The target, a bacterial mycothiol acetyltransferase: MQAFMRNMTPGDIPEVQKLYTAGWQNAFRGIVPQDYLDQMNLDNWAPPLDGAYVLTDGEKVLGTSSISGARDKAFAGWGEIISVYVLPELIGQGYGHILFTFAVEKLLSLGFHKIYLTVFEDNLRARAFYEKHGFAWDGQKLSMEVGGRKLTELRYVYVK

The starting design, a 64-residue minibinder: MPFLNLDNKIFRLIFKDFMKWYKEKIEEAKENGDYEEVKEMLSPERREKDFKLFSERQLSRAVL

Predicted starting complex, target first:
């Protein structure tokens, strides 16, 4: 049986927490301070279930994505892709495409025709992926700190 | 006054990031003359709400 998307349930949370942790440690190595990545422990935290989805083979969670209306008030009326995670050992096998296209389609089906996400400037793999999927940097740089390190996020946009 | 997340080491690190960011936002509000916003941001209730939102944004990222 092949992988398929479904709504996230409370029973998925332990696997989702591990997936977030593994995703952070893999994707943000060399970007986010290593001591921050080493201390990732999400036992007491989970993403909201609303707008959250998992990719599963029926036995385990292979990846997750989540969506919402825009969290940035300057983008009221836009849809937002909040998160997209694939188990690091499964990267490069098409699962990210399934997760991402499902997220975009879901937002379109909800009536959004403008969608954004943010991505660390130095996450070159993710930026290339979003560009291949029809998203483009809007030219804005957003400053933030993670683990005491000043980082830059880029806003990528999709207009249908 | 719930402070549940501060028992977890990662949330202590997030709180440190949050307080730097929050101080900057308070100074921006002062520079803009928005003294009602400054007053609200200094309240414990508003700070706790803002910390919860900051933590959510920090941990929920498009990673891929």
């Amino acid at each position: 049986m092949q992988a398929f998307m479904r709504n996230m349930t409370p029973g998925d949370i332990p696997e989702v927490q591990k997936l977030y942790t593994a995703g952070w440690q893999n994707a943000f190595r060399g970007i986010v301070p290593q001591d921050y990545l080493d201390q990732m422990n999400l036992d007491n935290w989970a993403p909201p279930l609303d707008g959250a989805y998992v990719l599963t083979d029926g036995e385990k969670v292979l990846g997750t994505s989540s969506i919402s209306g825009a969290r940035d008030k300057a983008f009221a009326g836009w849809g937002e892709i909040i998160s997209v995670y694939v188990l690091p050992e499964l990267i490069g096998q098409g699962y990210g495409h399934i997760l991402f296209t499902f997220a975009v389609e879901k937002l379109l089906s909800l009536g959004f025709h403008k969608i954004y996400l943010t991505v660390f400037e130095d996450n070159l793999r993710a930026r290339a992926f979003y560009e291949k999927h029809g998203f483009a940097w809007d030219g804005q740089k957003l400053s933030m700190e993670v683990g005491g390190r000043k980082l830059t996020e880029l806003r990528y946009v999709y207009v249908k | 006054m719930p402070f549940l997340n501060l028992d977890n080491k990662i949330f202590r690190l997030i709180f440190k990031d949050f307080m730097k960011w929050y101080k900057e936002k308070i100074e921006e509000a002062k520079e803009n003359g928005d003294y009602e916003e400054v007053k609200e941001m200094l309240s414990p209730e508003r700070r706790e709400k803002d910390f919860k939102l900051f933590s959510e944004r920090q941990l929920s990222r498009a990673v891929l």

The site has two main parts. The binder's first helix lies against target Y36, Q39, M40 and W45 and reaches the E145–G148 segment. Its third helix leads into a tail, residues 60–64, which hydrogen-bonds to the target strand at I82 and V84 among aromatic side chains. All structures and changes in binding here come from computation, not measurement. Mutations are always in the binder, and the partners they contact belong to the target.

## Variant 1: Around the tail

N5H+L59V+S60V+V63S replaces two loosely engaged residues along with L59, which rests on L42 and W45, and V63, which meets G23, F28 and Y85. Binding is predicted to diminish sharply relative to the start. No reliable pose emerges; lost hydrophobic packing is plausible, but no single mutation can be blamed.

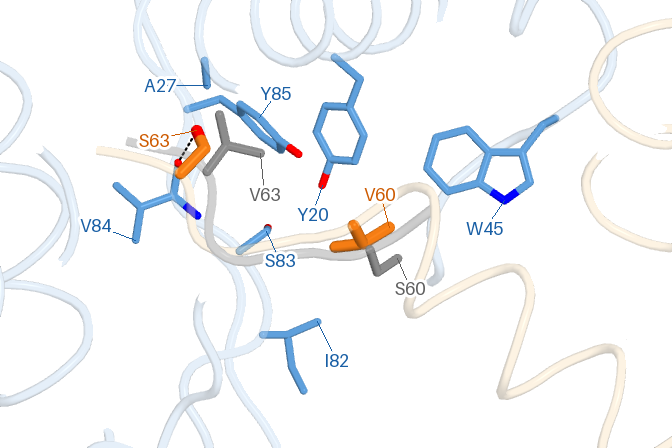
V63S+S60V near target Y20, W45 and Y85, with old side chains gray, new ones orange and target residues blue. Dashes in these pictures mark polar contacts in a single prediction; a bond that most other predictions lack is treated as absent in the text.

## Variant 2: Tryptophan at 62

A62W enlarges a tail residue whose backbone hydrogen-bonds to I82. This is predicted to diminish binding. W62 touches S83, but the I82 bond disappears, as do contacts from binder V63 to N123 and L64 to G96. The rigid ring probably displaces the tail.

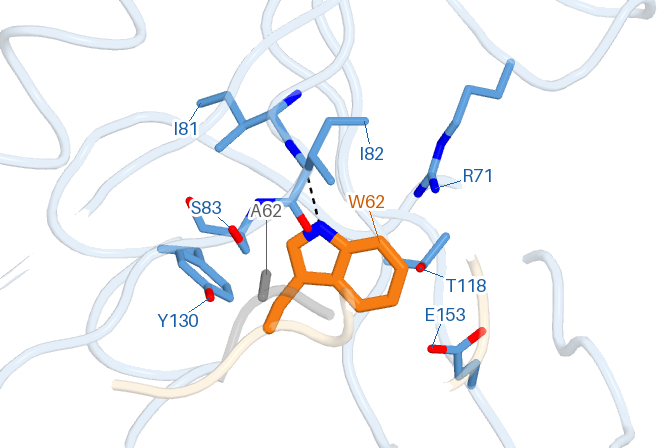
A62W beside target I82, S83 and Y130.

## Variant 3: Glutamine at 59

L59Q puts an amide where the third helix meets L42 and W45. Predicted binding diminishes greatly, and the binder cannot be placed with confidence. This lone mutation suggests that the patch needs a nonpolar partner, since burying an unpaired amide is costly.

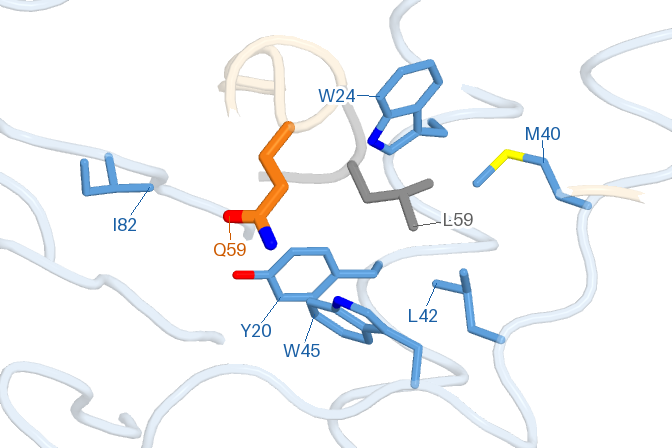
L59Q among target W24, L42 and W45.

## Variant 4: Polar contacts

In N5S+N8S+D17R+R57Q, the original N5 grazes N44, N8 bonds to N41 and N44, D17 bonds to the G147 and G148 backbone, and R57 meets R71. A large drop in binding is predicted, with no dependable pose. Arginine cannot accept hydrogen bonds as aspartate does, which may contribute.

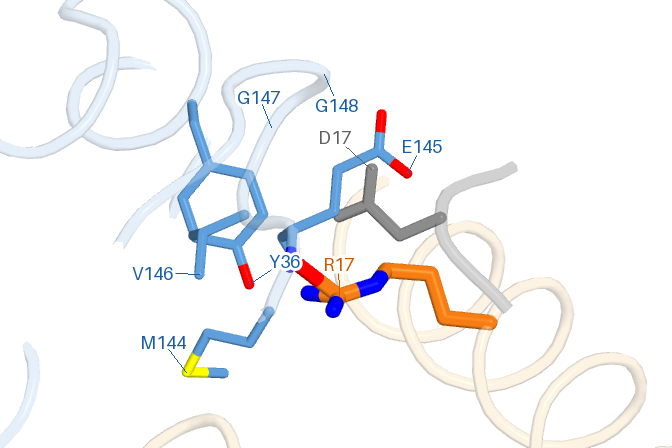
D17R beside target E145, G147 and G148.

## Variant 5: Both ends

N8Y+F11R+A62T+L64A alters N8's hydrogen-bonding group, F11 against W45, A62 beside I82, and L64 against V84, V86, G96 and F129. The set is predicted to diminish binding. T62 gains bonds to T118 and Y130, but Y8 and R11 disengage, and A64 packs only against F129. The losses apparently outweigh the gains.

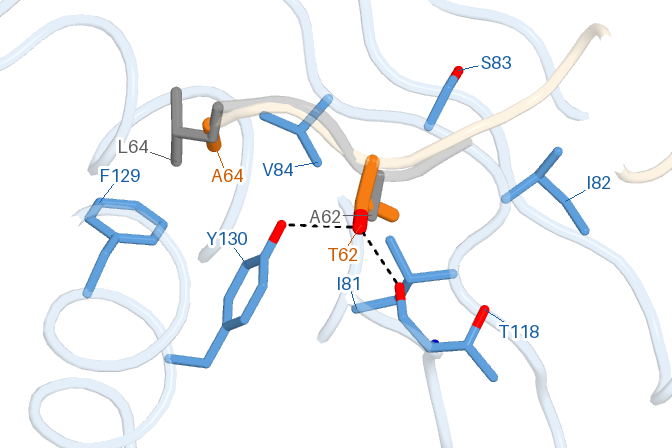
L64A+A62T near target V84, T118, F129 and Y130.

## Variant 6: The helical face

K9E+I10V+L13W+R57V changes K9 near Q39, I10 and L13 on Y36 and Q39, and R57 beside R71. Modelled binding diminishes. W13 reaches G147 and G148, but V10 retains only M40, and binder I14 leaves Y36. The first helix may sit less snugly.

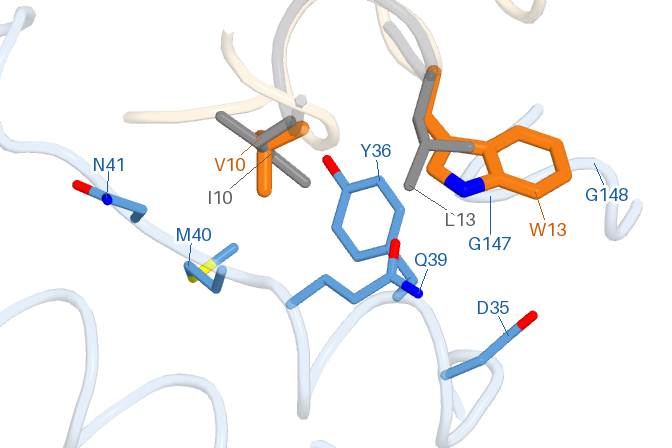
I10V+L13W near target Y36, M40 and G147.

## Variant 7: Positions 5, 9, 59 and 60

N5M+K9I+L59N+S60P changes three residues with glancing contacts, plus L59 on L42 and W45. It is predicted to diminish binding severely. The pose is uncertain, but a polar residue at 59 is a reasonable suspect, given L59Q.

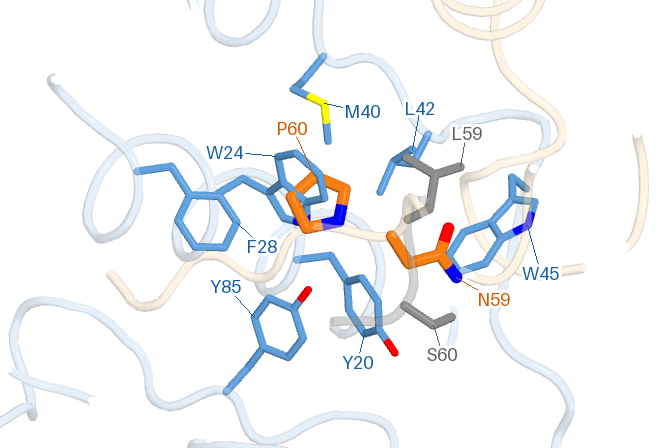
L59N+S60P laid onto the earlier design's pose, near target Y20, L42 and W45.

## Variant 8: Smaller side chains

I10N+F11N+L59A+S60G replaces I10 on Y36, Q39 and M40, both F11 and L59 on W45, and the lightly engaged S60. Expected binding falls steeply, and no trustworthy placement is found. Stripping three large hydrophobic side chains probably leaves too little surface to bury.

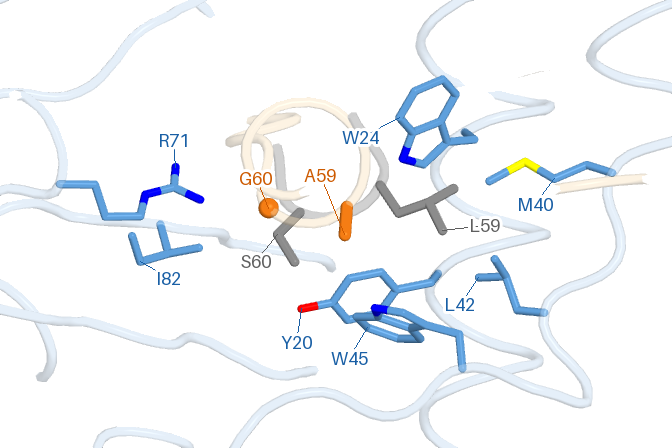
L59A+S60G near target L42, W45 and I82.

## Variant 9: Phenylalanine at 10

I10F introduces a ring where isoleucine touches Y36, Q39 and M40. It is predicted to boost binding and becomes the running best. F10 keeps those partners and adds N41 and L42, suggesting that it fills the patch more completely. The tail's backbone bonds also shift, with binder R61 trading Y85 for I82 and A62 gaining Y130.

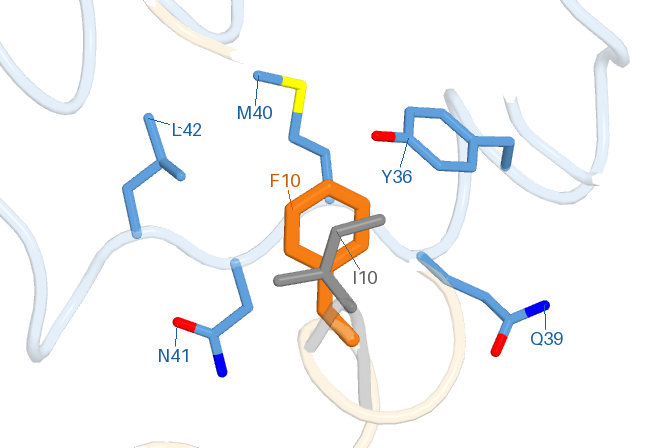
I10F among target Y36, Q39, M40, N41 and L42.

## Variant 10: First helix and tail

With I10F carried forward, K9G+L13V+E24N+A62M changes peripheral K9, noncontacting E24, L13 on Y36 and Q39, and A62, whose backbone bonds to I82 and Y130. Predicted binding is about unchanged. M62 packs along I81–V84 and against F100, L117 and Y130, but tail backbone bonds to I82 and V84 are lost, and V13 misses Q39. These effects may cancel.

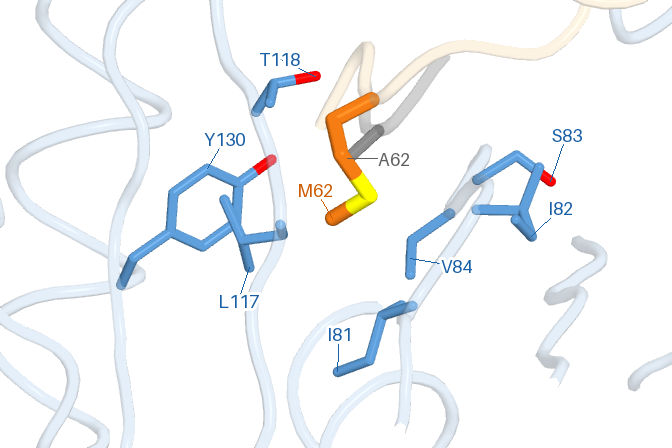
A62M among target I81–V84, L117 and Y130.

## Variant 11: Tyrosine at 10

F10Y adds a hydroxyl to the ring lying on Y36 and Q39–L42. Binding is predicted to diminish. Y10 keeps those partners and even hydrogen-bonds to Y36, while binder I14 loses its Y36 contact. The new bond may not repay that loss and the cost of taking the hydroxyl out of water.

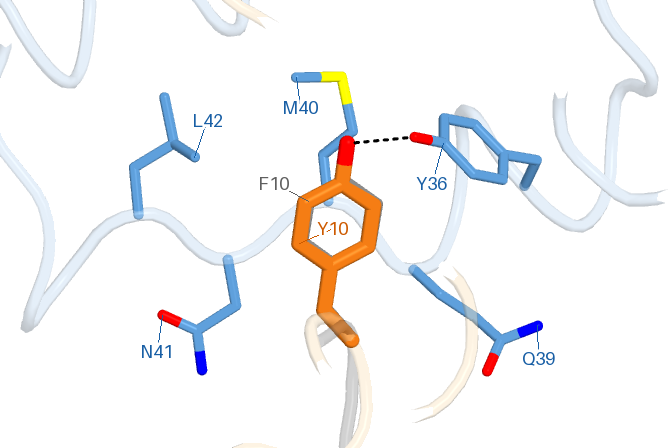
F10Y beside target Y36, M40 and L42.

## Variant 12: Charged residues

F10L+D17N+K20L+R61F removes the ring on Y36 and three charges: D17 at G147 and G148, K20 paired with E145, and R61 paired with E153 beside W24, F28 and F120. The prediction is greatly diminished binding, without a settled pose. Losing both salt bridges is a plausible cause, though neither is tested alone.

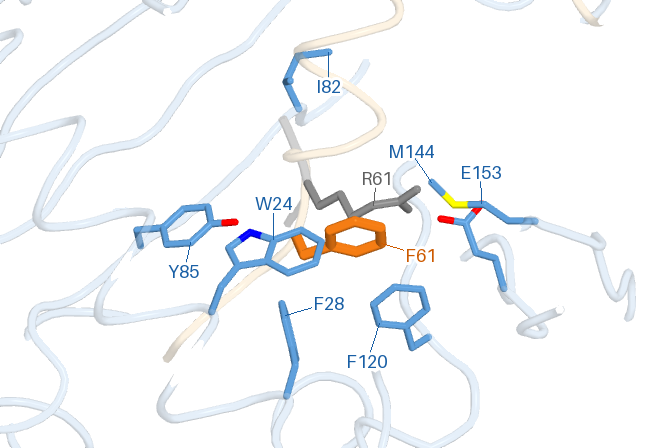
R61F among target W24, F28, F120 and E153.

## Variant 13: Positions 5, 14, 20 and 62

N5T+I14L+K20N+A62M replaces residues contacting N44, Y36, E145 and I82, respectively. Computed binding holds roughly level. M62 again packs broadly, perhaps offsetting the faded contacts at the other three positions. The K20 salt bridge seems dispensable, at least in this combination.

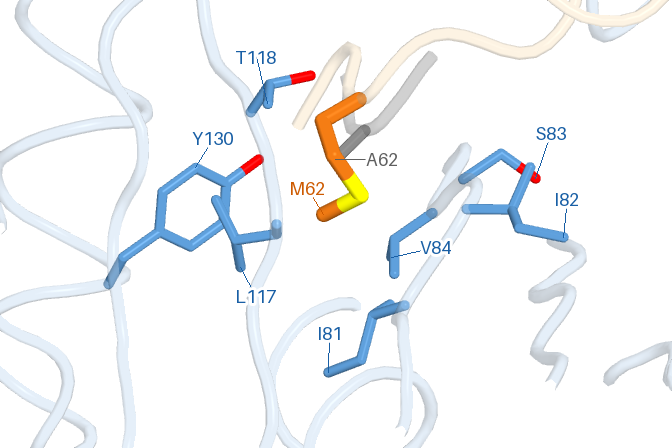
A62M beside target I82, L117 and Y130.

## Variant 14: Entering the tail

P2A+R57Y+S60E+A62P changes noncontacting P2, R57 near the like-charged R71, S60 skimming Y20 and W45, and A62 bonded to I82 and Y130. The combination is predicted to boost binding, and all four mutations join I10F in the running best.

Y57 lies against R71 and M144. E60 hydrogen-bonds to Y20 and packs against Y20, W45, P47 and I82, while P62 rests on I82. Fuller packing, relief of charge repulsion and a tail stiffened by proline could each help, but their shares are not separated.

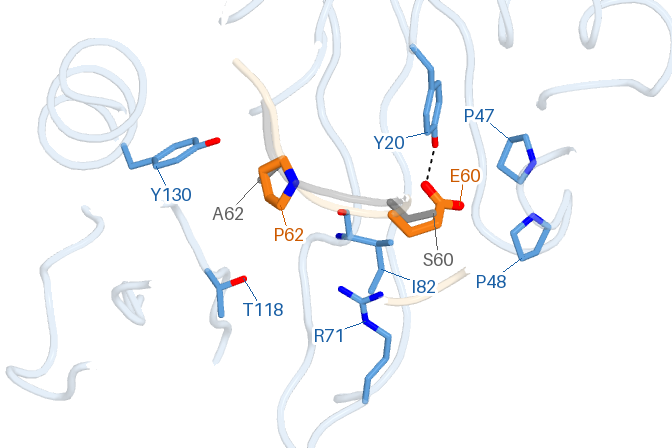
S60E+A62P near target Y20, P47, R71 and I82.

## Variant 15: Methionine at 13

L13M places a more flexible chain where leucine meets Y36 and Q39. No appreciable change in binding is predicted, so L13 stays. M13 keeps both partners and adds D35, a contact that is perhaps too peripheral to matter.

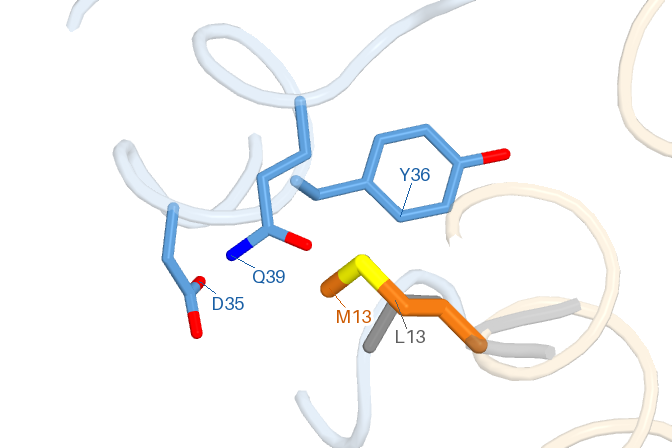
L13M beside target D35, Y36 and Q39.

## Variant 16: Isoleucine at 59

L59I moves the branch point of the side chain on L42 and W45. Predicted binding stays much the same, and leucine is retained. I59 keeps both partners and adds Y20 and a backbone bond to W24, while binder L64 loses its bond to V84. Unlike glutamine, isoleucine preserves the hydrophobic bulk this position appears to need.

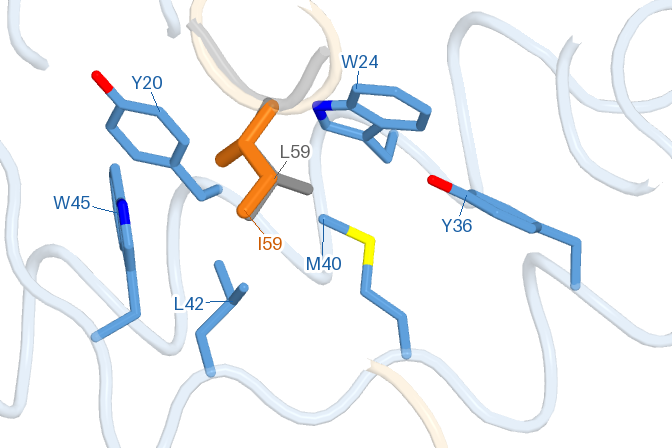
L59I among target Y20, W24, L42 and W45.

## Variant 17: Positions 10, 11, 56 and 64

F10G+F11E+E56L+L64V replaces the rings covering Y36, L42 and W45, the marginally involved E56, and L64 on V84, G96 and F129. It is predicted to diminish binding drastically. No convincing pose remains to inspect, but removing both rings probably undermines the first helix's packing.

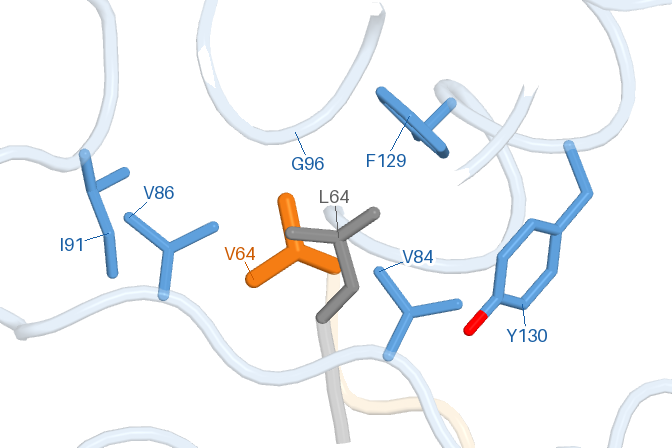
L64V near target V84, G96 and F129.

## Variant 18: Arginine at 58

Q58R alters a third-helix residue that bonds to Y36 and the E145 backbone and touches M144 and V146. The predicted effect on binding is neutral, so Q58 stays. R58 preserves both bonds and reaches W24, possibly balancing contacts lost by binder I14 and D17.

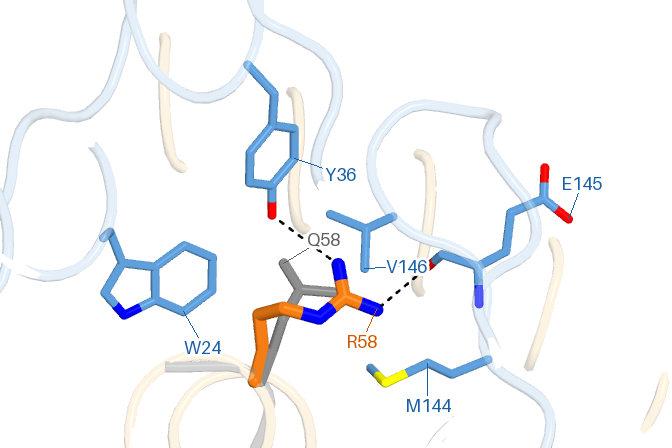
Q58R among target W24, Y36, E145 and V146.

## Variant 19: Glutamine at 57

Y57Q removes the ring resting on R71 and M144. Binding is predicted to remain similar, leaving the running best in place. Q57 only brushes R71, which suggests that tyrosine's packing is not the main source of the gain in variant 14. Removing arginine's charge could still matter, since both replacements are neutral.

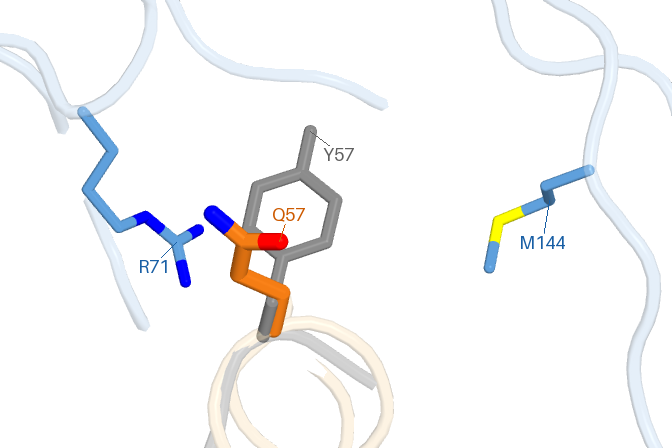
Y57Q beside target R71 and M144.

## The overall best

Variant 14, carrying P2A+I10F+R57Y+S60E+A62P relative to the start, is the overall best. Its interface is modelled with confidence, and its predicted binding is far better than the starting design's.

Its sequence: MAFLNLDNKFFRLIFKDFMKWYKEKIEEAKENGDYEEVKEMLSPERREKDFKLFSEYQLERPVL

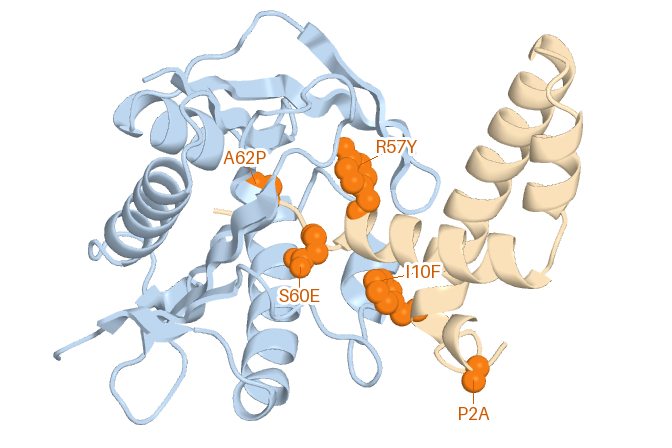
The final complex, with the target pale blue, the binder pale orange and side chains that differ from the start as orange spheres.

## What this target wants

The predictions favor a hydrophobic first-helix face against target Y36, M40, L42 and W45. At binder position 10, phenylalanine outperforms both isoleucine and tyrosine, with F11 and I14 packing alongside and either leucine or methionine at 13. Position 59 favors leucine or isoleucine against target L42 and W45.

The favored tail keeps backbone bonds to target I82 and V84. It places E60 at Y20, R61 between aromatic rings and E153, P62 on I82, and nonpolar V63 and L64 against F28 and F129, although support for these choices comes from contacts and combined mutations. Position 57 accepts tyrosine or glutamine, and 58 glutamine or arginine.

The predictions argue against polar residues at 59, tryptophan at 62, and removing several hydrophobic anchors or charged contacts together. Extra contacts alone do not ensure better predicted binding, especially when existing ones are lost in exchange.